# Tuning a minibinder against a ClbS/DfsB family protein

The starting design is a helical minibinder of 74 residues. It lays its second and third helices across strands and neighbouring loops of its target, a ClbS/DfsB family four-helix bundle protein from Chloroflexota.

Target sequence: MTKSKLLNWLREEYTQWEAFFAQIEPERMEQPGVAGHWSIKDIVAHLNDWQPKLIASIQAAQRGEPEPPPPWPAHLQTDDEINAWMYENNRGRSVQEVLDESRRLFQQFLAVIEGLPDDVRIEDVHHGGRIYYLVWLGEKRFPVGEFFDHFHDDHEPEIRAWLAQAKNQ

Starting binder: SEEERKKKNAKEVKEAMEMLKELEKDPDPELGFKFLKAENKLEQQKFITEEQKKLLNKAAREVVKLSKEYRESQ

Predicted starting complex, target first:
């Protein structure tokens, strides 16, 4: 597995990401109750808010520096607490602002991967018909597909099930 | 509390290392994937130590190797 092939995979995933959300009316993306009380917009916003941590961690490892503190408040201890904070922090944003943030973060992430050595070690794990890519910087491991993997594994089926219920109109 | 989080981290690291021991006896792709998800979450936990991170990362390298060997043997 090469850096060039990883970059191509990431671009293909993002193309599919944009195509998926382009089919959904913005008003539907605002409707609560897709995942508990969360809307589709809320799901996207929390995926966005996790990505800066991965970006910063890779950059720090490349520089031989300690991982910086995460961007959320230091008192939050669990994923549930962090996700709840992200939900409240993003509620006032429009669908367009949230989708624009996904694009900005993706371009930033591509630049980070492009900046890795051409001979960077990339490994793959096969599970459930999907491939999960890992980048190694020294002894540190980075799941570089996490944004898309988490979406596909944990959110996409729930969103599709909700969208398929035409009576939501 | 910090002390409760540290105890839970140590317990979960121990549980992850037991998964590796099981995989070394009998490679299982489902258990291997479960390990990698748990390891990733543990690395992100507050109060996880650098020594615990190093242990988990070394174990993850072995799990990826075992997963590849199993896949190639099929």

On the binder's second helix, F33 rests against target H127 and Y132, L36 meets target V125, and E39 forms a salt bridge with target R141. On the third, R61 lies against target W136, V64 against target E123 and V125, and R71 against target H126.

Every structure and every verdict on binding here comes from computation, not experiment. Each step makes one or two swaps in the best design so far, called the parent.

## 1. What do R61→A and V64→I do?

The variant scores about level with the parent, which stays. A61 still touches target W136 but gives up arginine's salt bridge to target E139 and hydrogen bond to the G138 backbone. It also removes a positive charge beside target R121, while the larger I64 reaches target L134. These gains and losses may cancel.

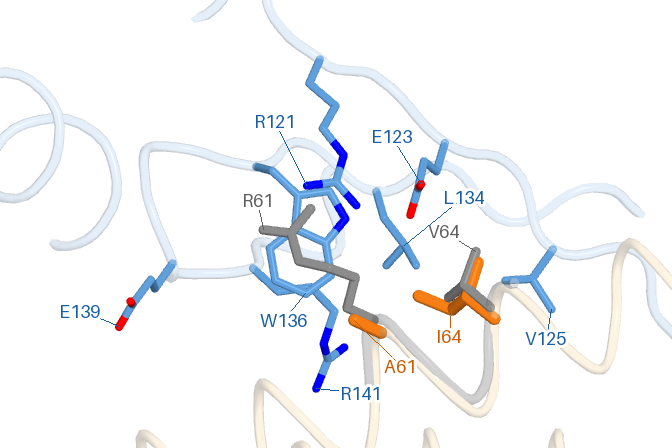
R61→A and V64→I near target R121, V125, L134 and W136, with old side chains gray, new ones orange and target residues blue. In every panel, a dashed line is a polar contact in that particular model; some don't hold up in repeat predictions, and the text doesn't count them.

## 2. How does F33→Y fare?

Predicted affinity rises sharply, and this design becomes the parent. Y33 keeps the ring's contacts with target H127 and Y132, and now also touches and hydrogen-bonds to target D153. Tyrosine adds only a hydroxyl, a good donor for a carboxylate, so that bond is the likely source of the gain. Nearby, binder L36 and K37 settle against target Y132, and binder E30 hydrogen-bonds to the backbone of target G128.

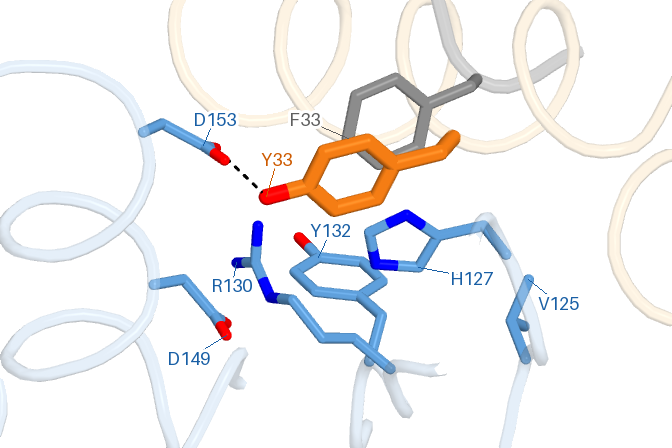
F33→Y among target H127, Y132 and D153.

## 3. What happens with E39→W and R71→N?

The pair scores below the parent and is dropped. W39 leans on target R141 but cannot replace glutamate's salt bridge. The short N71 only grazes target H126 and loses arginine's hydrogen bond to the target D124 backbone. Binder K41 and N57 also lose polar contacts, and either swap could be responsible.

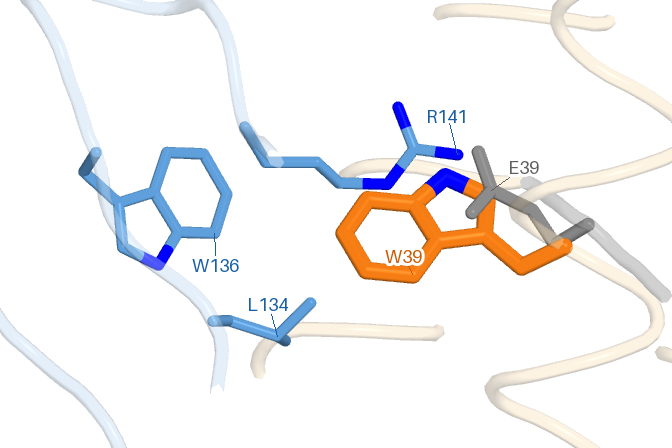
E39→W beside target L134, W136 and R141.

## 4. What about Y33→K and L56→Q?

Predicted affinity falls steeply, so the parent stays. The variant cannot be placed reliably on the target, leaving only the old contacts as clues. Binder L56 merely brushes target R141, whereas Y33 engages target H127, Y132 and D153. Losing the ring and its hydroxyl is the likelier cause, though the swaps are not tested separately.

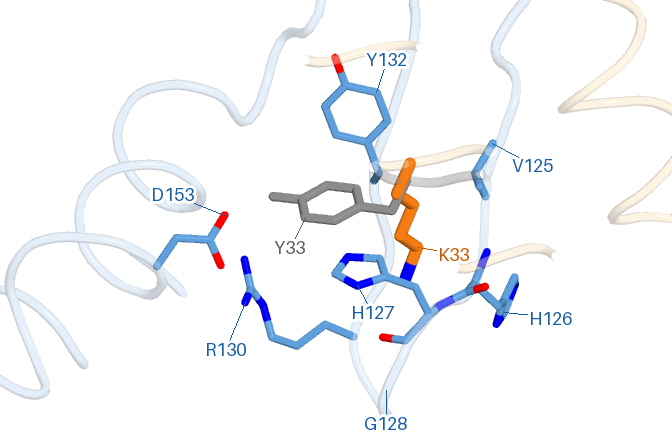
Y33→K laid onto the parent's pose, near target H127, Y132 and D153.

## 5. Where do E39→A and N57→D lead?

Predicted affinity is essentially unchanged, and neither swap is kept. A39 loses the salt bridge to target R141, but D57 makes one, replacing asparagine's hydrogen bonds to that arginine and the target E139 backbone. Binder N40 also gains hydrogen bonds to target Y132 and R141. The arginine may accept an acidic partner from either helix.

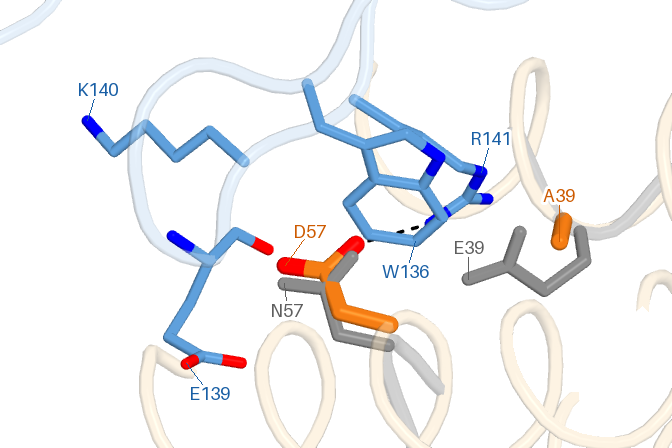
E39→A and N57→D around target E139 and R141.

## 6. How do L36→I and N40→E fare?

They score far below the parent and are discarded. In the parent, L36 nestles against target V125 and Y132, and N40 against target P143. Isoleucine branches closer to the backbone, and glutamate brings a charge beside a nonpolar proline. Either could spoil the fit, but there is no trustworthy model of this complex to show how.

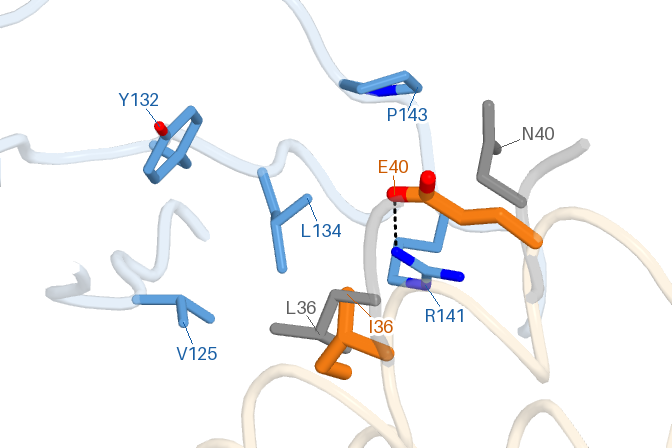
L36→I and N40→E near target V125, Y132 and P143.

## 7. What comes of E30→L and N57→Q?

The pair is predicted to weaken binding greatly and is not kept. Its position on the target is uncertain. Leucine's side chain cannot make E30's hydrogen bond to the target G128 backbone, and glutamine may be too long to reproduce N57's bonds to target E139 and R141. Both are plausible costs, since hydrogen bonds need precise geometry.

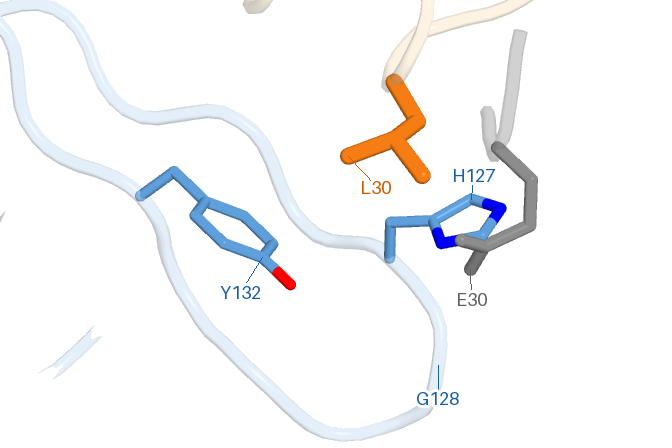
E30→L beside target H127, G128 and Y132.

## 8. What do K46→T and A60→I change?

Predicted affinity falls a long way, and the parent stands. In the binder's loop, T46 touches target Q77 but loses lysine's hydrogen bond to the target A74 backbone. I60 meets target R141, as alanine does, with more bulk. Binder E30, Y33 and L36 lose contacts with target G128, D153 and Y132 respectively, suggesting that one or both swaps shift the binder.

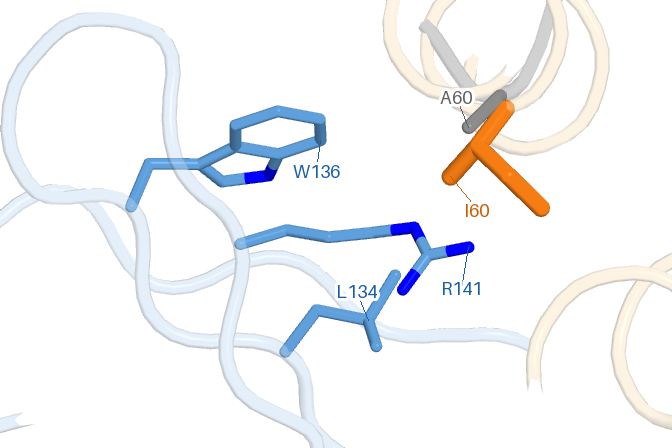
A60→I near target L134, W136 and R141.

## 9. What does R71→L do alone?

It scores below the parent, so R71 stays. Leucine still lies against target H126, but its nonpolar side chain cannot hydrogen-bond to the target D124 backbone. Binder L36 picks up target L134 without rescuing the result. Simply covering the histidine appears to be insufficient.

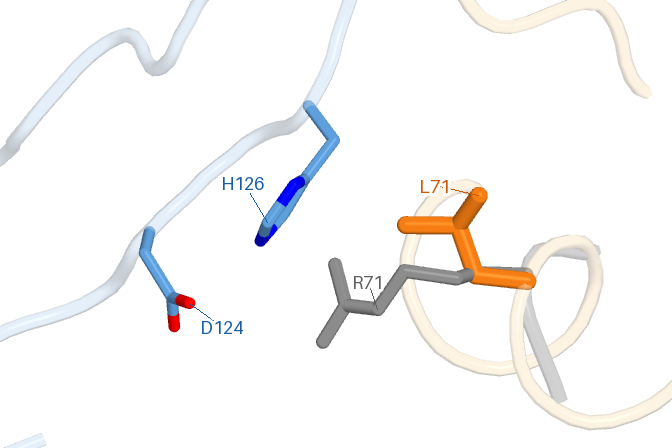
R71→L beside target D124 and H126.

## 10. What does R71→Y do alone?

This swap is also predicted to weaken binding and is set aside. Tyrosine keeps the contact with target H126, but its hydroxyl does not take over the bond to target D124. A rigid ring may suit this spot near the binder's end less well than a long, flexible, charged side chain.

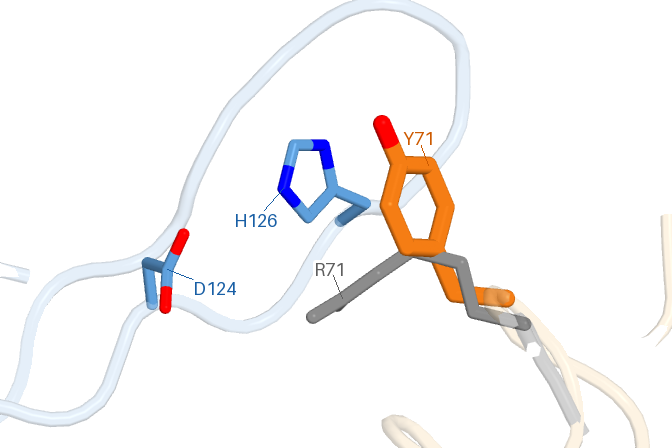
R71→Y next to target D124 and H126.

## 11. How about A60→Q and K68→R?

The variant scores far below the parent and is dropped, with no dependable binding arrangement to inspect. In the parent, A60 sits against target R141 and K68 forms a salt bridge with target E123. Crowding at position 60 would fit step 8, but the arginine swap could contribute too.

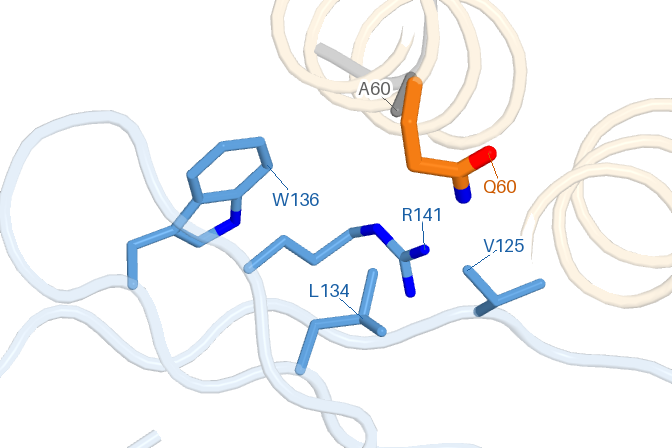
A60→Q among target V125, L134, W136 and R141.

## 12. What follows from K37→D and N40→W?

Together they are predicted to weaken binding substantially, so neither is kept. W40 spreads over target L54, F142 and P143, a seemingly attractive hydrophobic patch. D37, however, loses lysine's contact with target Y132 and salt bridge to target E146, and brings a negative charge toward an acidic surface. Binder E30, Y33 and L36 lose contacts too. Repulsion, bulk or both may disturb this region.

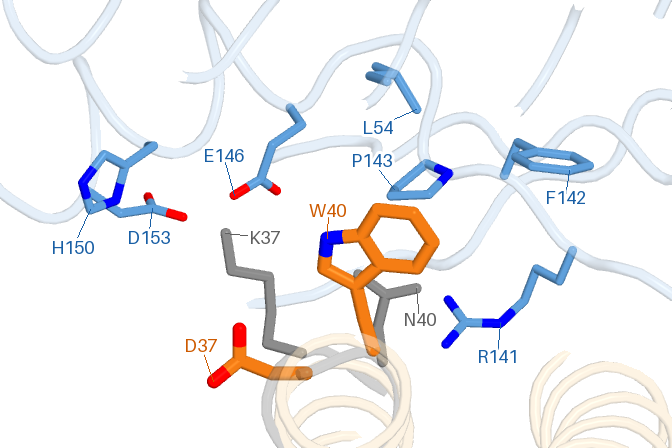
K37→D and N40→W near target L54, F142, P143 and E146.

## 13. Where do K41→G and R61→E lead?

The design scores about the same as the parent, which remains. G41 gives up a salt bridge to target D79. E61 turns repulsion from target R121 into a salt bridge and still touches target W136, but loses the links to target G138 and E139. With both charges nearby on the target, reversing this one may just exchange partners.

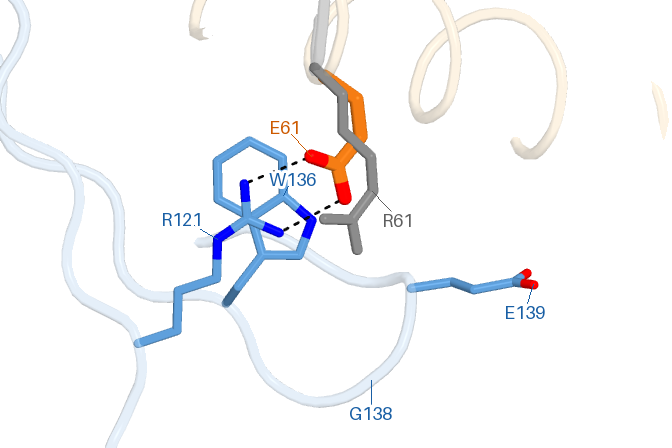
R61→E among target R121, W136, G138 and E139.

## 14. What happens with L31→K and R71→E?

Predicted affinity holds roughly steady, and the parent is retained. Position 31 has no lasting target contact either way. E71 keeps target H126 and loses the bond to the target D124 backbone, but binder K68 now bonds to that backbone instead. This might explain why glutamate is tolerated where leucine and tyrosine are not, although an effect of K31 cannot be excluded.

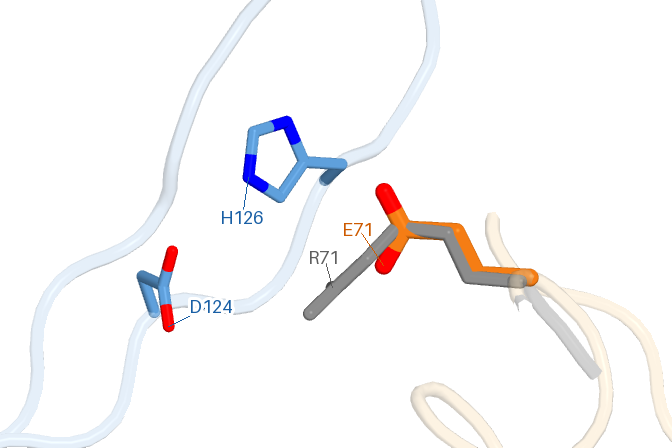
R71→E alongside target D124 and H126.

## 15. How do A60→G and R61→G fare?

The pair scores above the parent and replaces it. Both glycines only skim target R141. R61's contacts with target W136, G138 and E139 vanish, as does its repulsion from target R121. The backbone of binder N57 now hydrogen-bonds to target R141, while binder E43 loses its salt bridge there, and binder K46 reaches target Q77.

Removing side chains may give the target's arginine room to approach the helix. Still, glycine usually destabilizes helices, and the contacts explain the gain only partly.

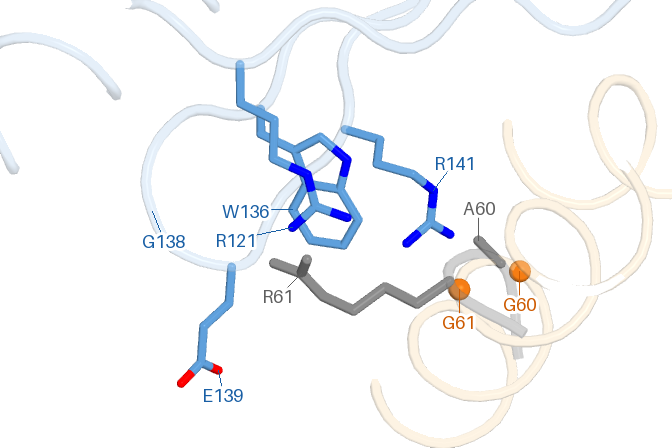
A60→G and R61→G near target R121, W136 and R141.

## 16. What does K68→R do alone?

Predicted affinity falls, so K68 stays. In this parent the lysine has no stable partner on the target, whereas arginine forms a salt bridge with target E123. Elsewhere, binder Q44 loses its hydrogen bond to target K53. The contacts do not clearly explain the decline, but an added salt bridge is evidently no guarantee of improvement.

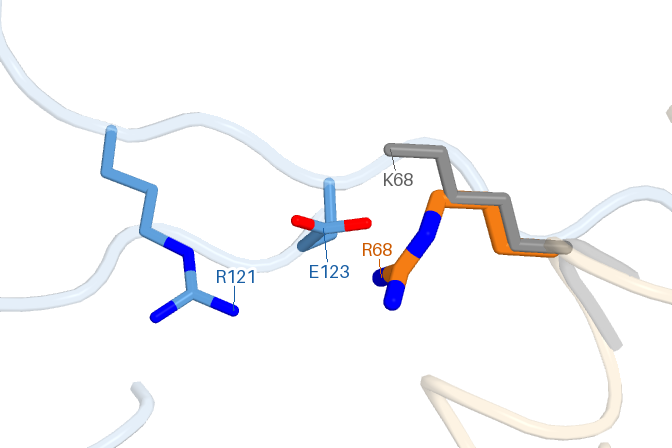
K68→R beside target R121 and E123.

## Which design comes out on top?

The design from step 15 is the best overall. It carries F33→Y, A60→G and R61→G, scores far above the start, and has a confidently predicted interface.

Final binder: SEEERKKKNAKEVKEAMEMLKELEKDPDPELGYKFLKAENKLEQQKFITEEQKKLLNKAGGEVVKLSKEYRESQ

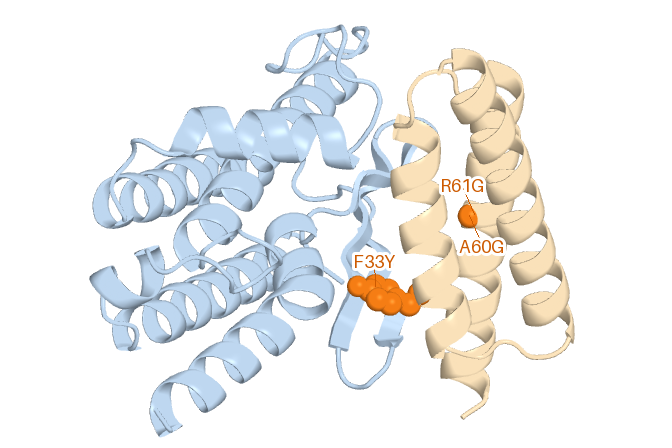
The final complex, with the target pale blue, the binder pale orange, and F33→Y, A60→G and R61→G marked by orange spheres.

## What does this target want from a binder?

Above all, the predictions favor tyrosine at binder position 33, with its ring against target H127 and Y132 and its hydroxyl reaching D153. Around it, the best design keeps a hydrogen-bond acceptor at 30, leucine at 36, a positive charge at 37 facing the target's acidic helix, and a modest neutral side chain at 40. The support for these neighbours comes only from paired swaps.

Around target R141, the predictions favor polar partners and space: asparagine at binder 57 with an acid at 39, or about equally an acid at 57 with alanine at 39, plus glycines together at 60 and 61. Near target D124 and H126, they favor lysine over arginine at binder 68 and a long, charged side chain at 71.

They argue against leucine or tyrosine at binder 71 and, less certainly, against losing the ring at 33, placing an acid at 37, or adding bulk at 40 or 60. A new contact appears to be worth little if it unsettles the cluster around binder Y33.